The target is an alpha/beta hydrolase family protein from Actinomycetes, possibly a single domain of it. Its site is built mostly from loops, where acidic side chains lie alongside a hydrophobic patch of tryptophan, methionine, valine and tyrosine.

Target sequence: MTTLFVHGADGYEDDQSMVAVLRGRDRVRMPAMPTDMRHAAWAMVVADHLVDDVTAVVGHSFGGSTLLRMAAEGMLGGRRVIALAAPDWGPDGWDVADYALPERVPDDVGARVALHHCLDDTEVPPEHLDLLASRLPGAAVTRHPSGGHQLEGPAIEAVADTLR

The binder starts as this nanobody: QVQLVESGGGLVQAGGSLRLSCAASGFPFSLNRMYWYRQAPGKEREWVAAISRYGRSTEYADSVKGRFTISRDNAKNTVYLQMNSLKPEDTAVYYCYVQFIDEYWGQGTQVTVSA

Folding the sequences together gives this model.
Amino acid sequence: MTTLFVHGADGYEDDQSMVAVLRGRDRVRMPAMPTDMRHAAWAMVVADHLVDDVTAVVGHSFGGSTLLRMAAEGMLGGRRVIALAAPDWGPDGWDVADYALPERVPDDVGARVALHHCLDDTEVPPEHLDLLASRLPGAAVTRHPSGGHQLEGPAIEAVADTLR
Amino acid sequence: QVQLVESGGGLVQAGGSLRLSCAASGFPFSLNRMYWYRQAPGKEREWVAAISRYGRSTEYADSVKGRFTISRDNAKNTVYLQMNSLKPEDTAVYYCYVQFIDEYWGQGTQVTVSA
């Protein structure tokens, strides 16, 4: 079984340490995402890597935003979706309609989602987690005391433990 | 809503130095790669330098490598270009750039290097 990891915007290098921790628990592939932040560009690369042995998808920051929107669009099948430090793009979040999730994502989709955020994240304020959770009824929600935007330390270890 | 405002251009003799600044607003600055481009009279706009969102990785065009240094201060939402050992060939309008859904350009700042 393989986990597909989608790094954050401009985050291929910075997210390598998270991927290294996850690779202690599962086979993890992280494709390089385009500098073009349009959803269609990122979704196309993700879709190209959704082969049959991929059972979980993990996204950091904008990578999480991409996966959550793809899940809402029905593009991920029955795969587990794990979003790490993802922003909410709705009016109360960062207010970019092209990235926003619907007010309510279907319950069967939300049931496959886990949301993780560190309370000391200074790049994406932790209030974004509450906004996302309100759109994703049934999603598992984990608030980590520390780890920053990169989920350093116990936060990423806890995420890795869920991949077993 | 996205705004990029360059400053620090001017007239300088060959061999001199200038430091350009770009103040950014209206997007999540600390989550985006930032770029400098330039356009000399009668030429196409060309890439000069790029810096990753945390500043850990930098890239330069061959023509400026070793002379120019890109940096950023995420607390101030500002990206910089330190230009040393300037040559007349560096004379151009310098632009700050980001792609955030669409492409956004600053208005540019003129750099003129006299012989």

All structures and binding effects described here are computed, and none is measured. Residues are numbered sequentially along each chain, not by an antibody scheme. Every mutation is in the binder and is made on the working design, the best one so far.

What does N32->F + R33->K do in CDR1, where N32 grazes target M37 and R33 forms a salt bridge with target D10? Predicted affinity is about the same, so neither mutation is kept. F32 rests against target A9 and M37, but K33 lacks the salt bridge, and binder F100 trades its M37 contact for a backbone hydrogen bond to target Y99. Gains and losses may cancel.

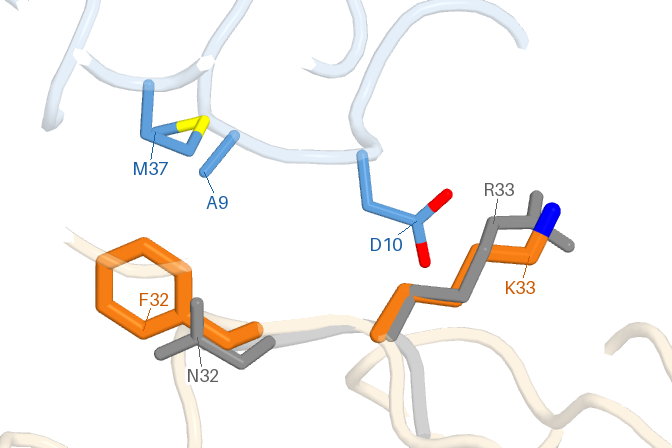
N32->F + R33->K beside target A9, D10 and M37, with old side chains gray, new ones orange and target residues blue. Only one of the repeated predictions is pictured each time, with dashes for its possible hydrogen bonds; some don't hold up in repeat predictions, and the text doesn't count them.

In CDR2, S52 brushes target D10 and R56 pairs with target D14; how does S52->G + R56->I fare? It underperforms badly in silico and is dropped. No reliable binding pose emerges, perhaps because a charge pair is lost or glycine loosens the loop.

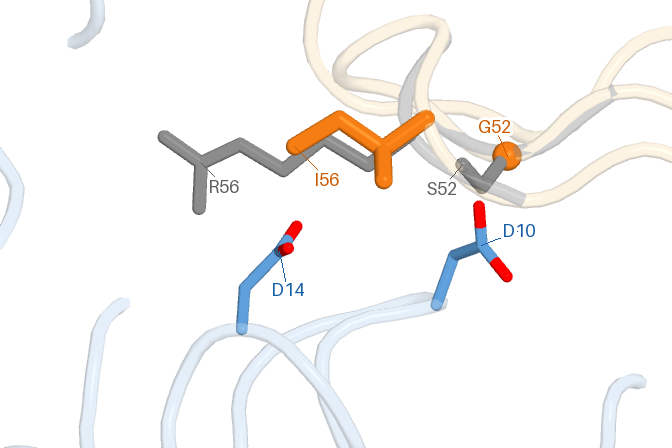
S52->G + R56->I, laid onto the earlier design's pose, with target D10 and D14.

What about L31->P + R56->K, given that L31 lies against target W94 and R56 bridges to target D14? The modelled interface deteriorates sharply, and the pair is discarded. The binder cannot be placed with confidence. Lysine keeps the charge, so proline's backbone constraint or lysine's shorter reach may be responsible.

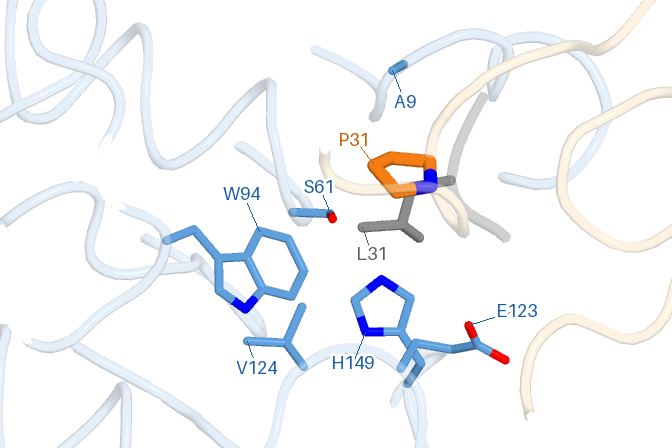
L31->P near target W94, E123 and H149.

Binder R53 hydrogen-bonds to target A9 and D10 and forms salt bridges with D14 and D15, while binder Q99 skims target T35, D36 and M37; what follows from R53->K + Q99->N? The pair is predicted to strengthen binding and enters the working design. K53 keeps both hydrogen bonds and leans on D10 but loses the salt bridges, and N99 stays peripheral. These contacts do not explain the gain.

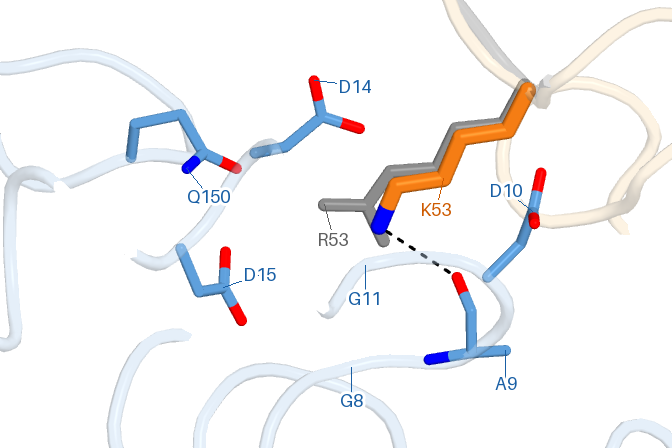
R53->K among target A9, D10, D14 and D15.

How does L31->V + N99->D do, with L31 on target W94 and N99 just reaching target T35 and M37? Predicted affinity is far lower, and the working design stands. The pose is uncertain. Valine may be too short for the tryptophan, or aspartate may be repelled by the acidic surface.

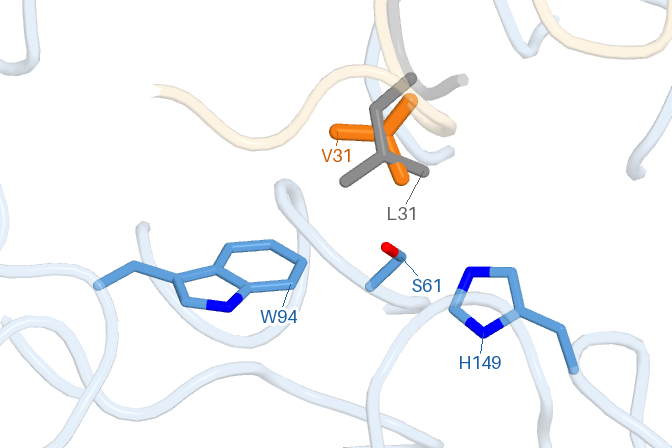
L31->V with target S61, W94 and H149.

Binder P28 sits against target W89 and W94, and S52 lightly meets target D10; what comes of P28->T + S52->R? The mutations are expected to reduce affinity greatly and are set aside. No dependable complex is found, possibly because a nonpolar contact is lost or arginine crowds CDR2.

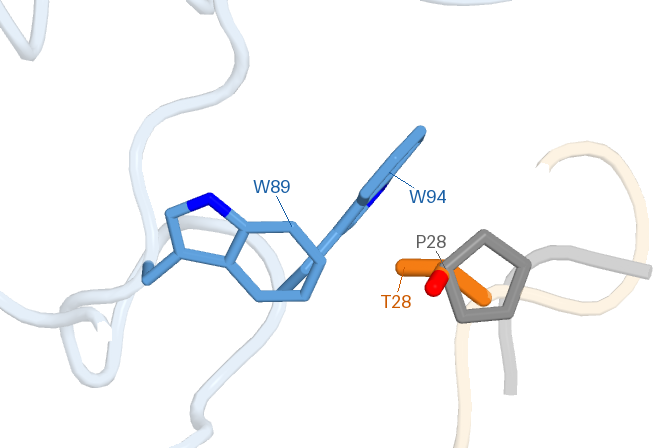
P28->T beside target W89 and W94.

What happens with S52->T + I101->K, which alters the serine near target D10 and a CDR3 isoleucine nestled against target V96 and Y99? This design underperforms heavily in silico and is not kept. Its placement is unresolved. A charge would plausibly suit that hydrophobic patch poorly, though threonine may share the blame.

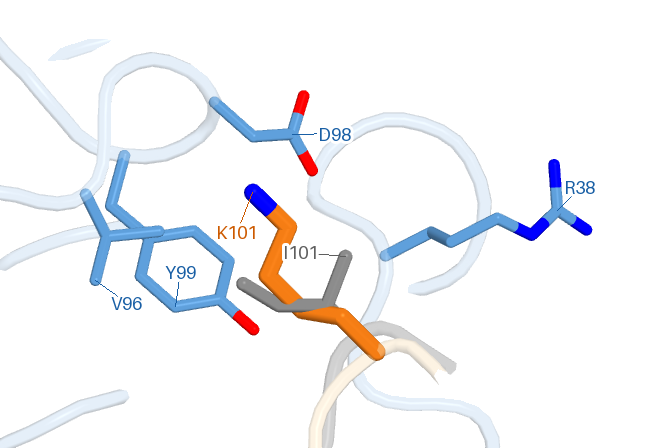
I101->K with target R38, V96, D98 and Y99.

What does S52->N do alone, when the serine makes only glancing contact with target D10? It is predicted to weaken binding greatly, so serine stays. No convincing pose remains, which suggests that this position matters for local fit or loop shape despite its slight contact.

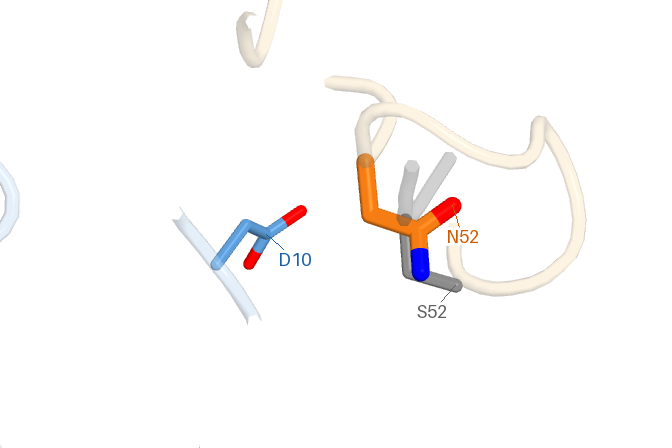
S52->N next to target D10.

Neither S57 in CDR2 nor E103 in CDR3 touches the target steadily, so what does S57->R + E103->D change? The modelled interface improves, and both mutations are carried forward. R57 lies along target E13 and forms a salt bridge with D14, while D103 makes no lasting contact. Positive charge beside this acidic helix is the likely benefit, although this design does not separate the two mutations.

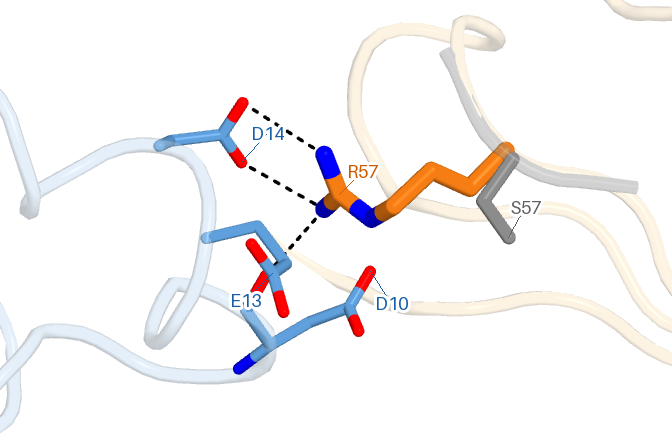
S57->R with target D10, E13 and D14.

How does R57->S + N99->L fare, with R57 engaging target E13 and D14, and N99 grazing target T35, D36 and M37? Predicted affinity is much lower, and the pair is rejected. The binder finds no clear position. Losing the salt bridge probably hurts, and leucine may add to the cost.

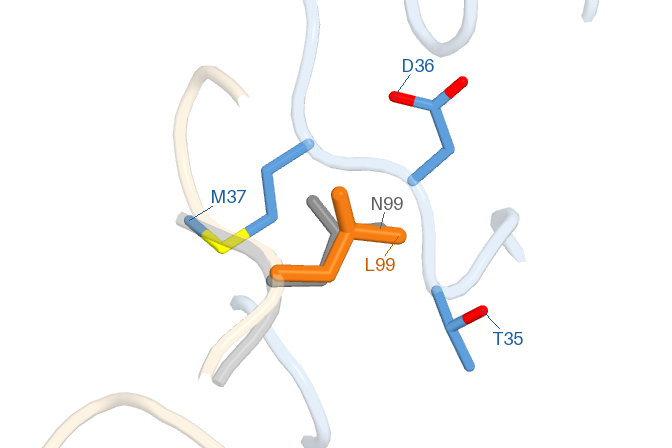
N99->L near target T35, D36 and M37.

Binder R56 and R57 both pair with target D14, and R57 also touches target E13; what does R56->I + R57->K bring? The modelled interface deteriorates severely, so both arginines stay. There is no trustworthy pose to inspect, but one lysine seems a poor substitute for two arginines at this aspartate.

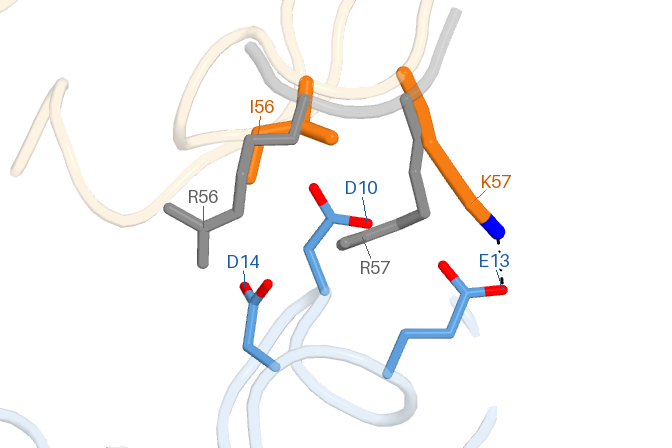
R56->I + R57->K with target D10, E13 and D14.

What of I101->P + D102->T, where I101 contacts target V96 and Y99 and D102 forms a salt bridge with target R38? The design performs about equally in silico and is not adopted. P101 keeps both contacts, T102 loses the bridge, and binder N99 gains a hydrogen bond to the backbone of target T35. Proline's nonpolar ring apparently can stand in for isoleucine.

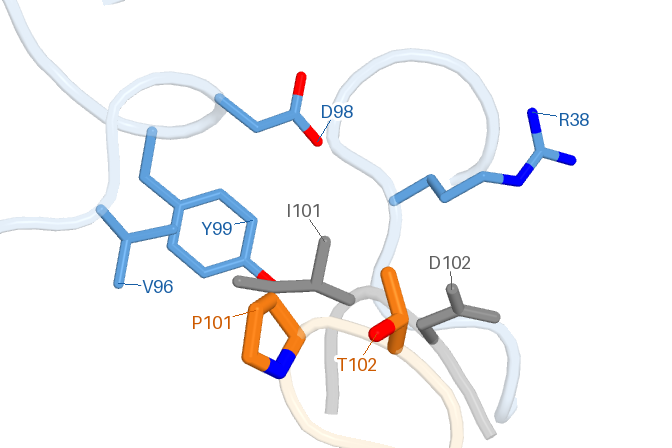
I101->P + D102->T beside target R38, V96 and Y99.

Binder R33 pairs with target D10, and F100 lies among target M37, W89, V96 and Y99; how does R33->N + F100->M do? It is expected to reduce affinity steeply and is dropped. The binding geometry is undetermined. A salt bridge and an aromatic ring go together, and either loss could matter.

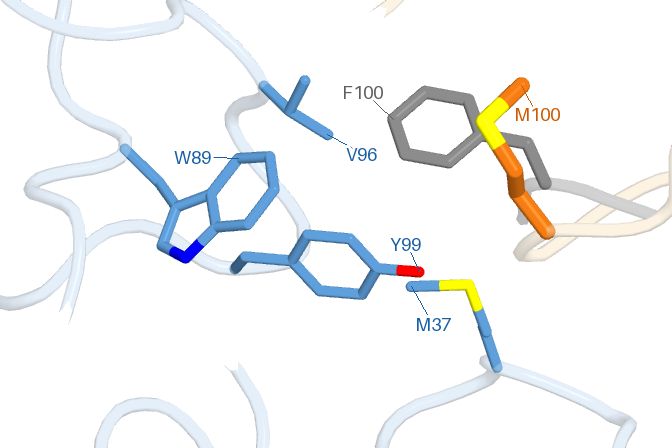
F100->M, laid onto the earlier design's pose, with target M37, W89, V96 and Y99.

What results from S52->N + R56->H, replacing the light touch on target D10 and a salt bridge to target D14? Predicted affinity is far lower, and the working design is unchanged. No pose is credible. S52->N was already damaging alone, so histidine's share is unclear.

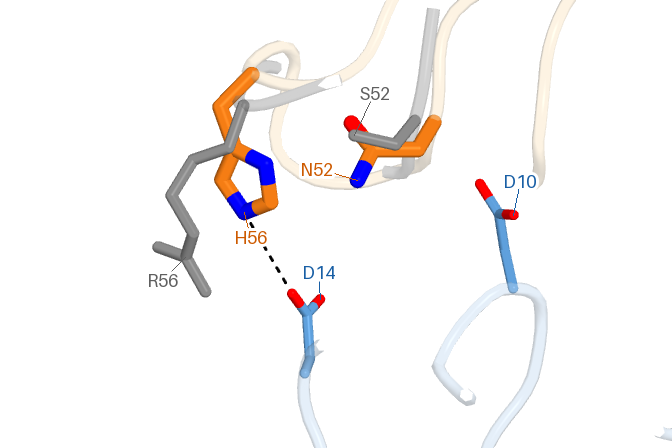
S52->N + R56->H near target D10 and D14.

What does F100->T do by itself to the ring's seat among target M37, W89, V96 and Y99? The mutation is predicted to weaken binding drastically and is discarded. The complex can no longer be modelled reliably. Small, polar threonine probably cannot cover the hydrophobic surface that phenylalanine does.

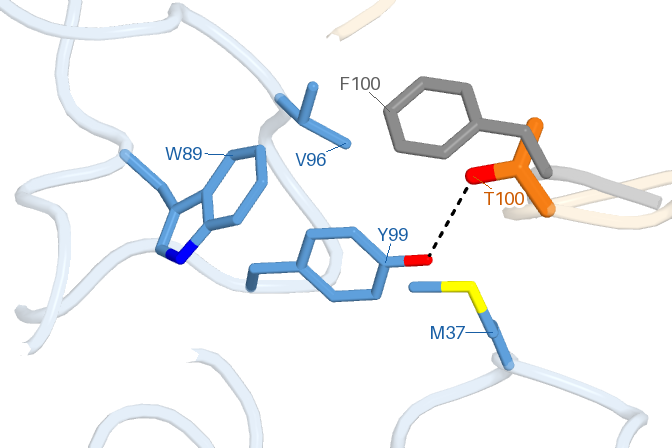
F100->T among target M37, W89, V96 and Y99.

Binder N32 only just reaches target M37; how does N32->L fare? The modelled interface improves greatly, and leucine joins the working design. L32 settles against M37 as binder F100 gives up that contact, and binder N99 gains a hydrogen bond to the backbone of target T35. A nonpolar side chain likely suits methionine better than an amide does. Phenylalanine also reached M37 earlier, but its shape or the accompanying R33->K may have offset any benefit.

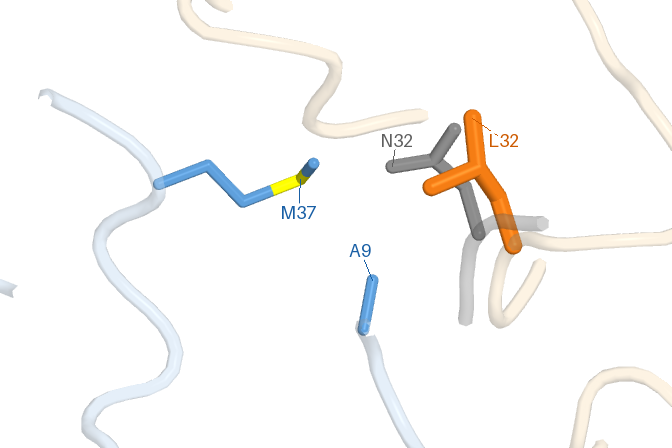
N32->L beside target A9 and M37.

What does S52->H make of the serine's faint contact with target D10? It underperforms in silico, and serine is retained. H52 touches D10 and hydrogen-bonds to its backbone and to target D14, while binder R57 gains a salt bridge with target E13. The added contacts do not explain the decline, though strain from a larger side chain might.

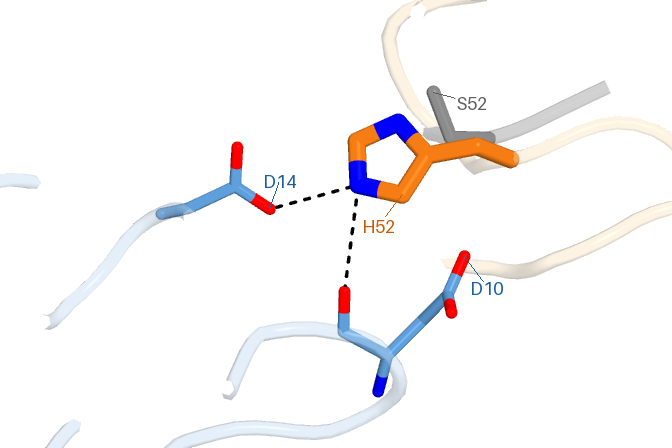
S52->H with target D10 and D14.

How does R57->I do, given that the arginine rests on target E13 and bridges to D14? Predicted affinity is lower, so arginine stays. I57 scarcely reaches E13, the bridge is gone, and binder K53 loses its contact with D14. This supports the idea that positive charge at position 57 suits the acidic helix.

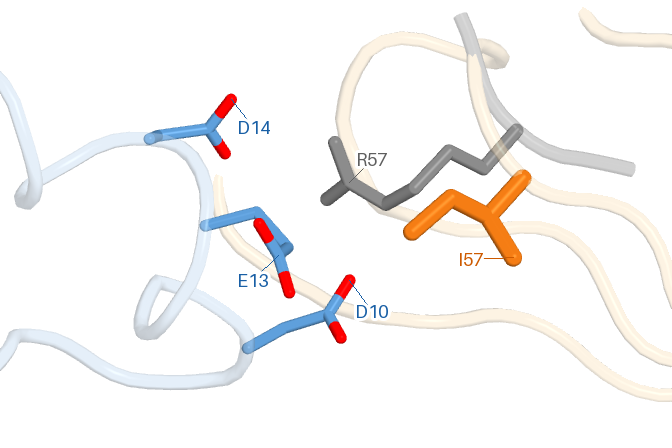
R57->I near target D10, E13 and D14.

The best design overall carries N32->L + R53->K + S57->R + Q99->N + E103->D. It far outperforms the starting nanobody in silico, and its interface is predicted with confidence.

Its sequence is: QVQLVESGGGLVQAGGSLRLSCAASGFPFSLLRMYWYRQAPGKEREWVAAISKYGRRTEYADSVKGRFTISRDNAKNTVYLQMNSLKPEDTAVYYCYVNFIDDYWGQGTQVTVSA

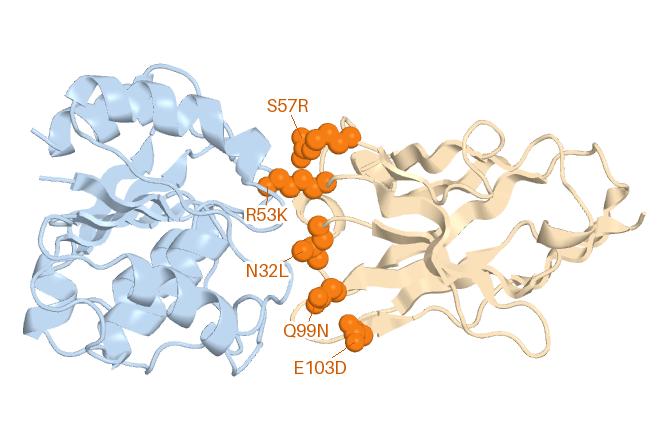
The whole final complex, with the target pale blue, the binder pale orange and side chains that differ from the start as orange spheres.

Against this target, the predictions favor positive charge facing the acidic stretch. Binder R33 pairs with target D10, and binder R56 and R57 with target D14. Binder K53 hydrogen-bonds to target A9 and D10, and neighboring Y54 to target Q150.

They also favor nonpolar side chains over the hydrophobic patch: binder P28 and L31 on target W94, leucine at position 32 on target M37, a large ring at position 100 on target W89 and V96, and a nonpolar residue at position 101 on target V96 and Y99. Binder S30 adds a hydrogen bond to target E123.

Single mutations give the clearest support for binder L32, S52, R57 and F100, while the other preferences rest on paired mutations or modelled contacts. The predictions argue against removing the arginines facing target D14, putting small polar or charged residues at binder positions 100 and 101, and replacing serine at position 52, even with a side chain that makes more contacts.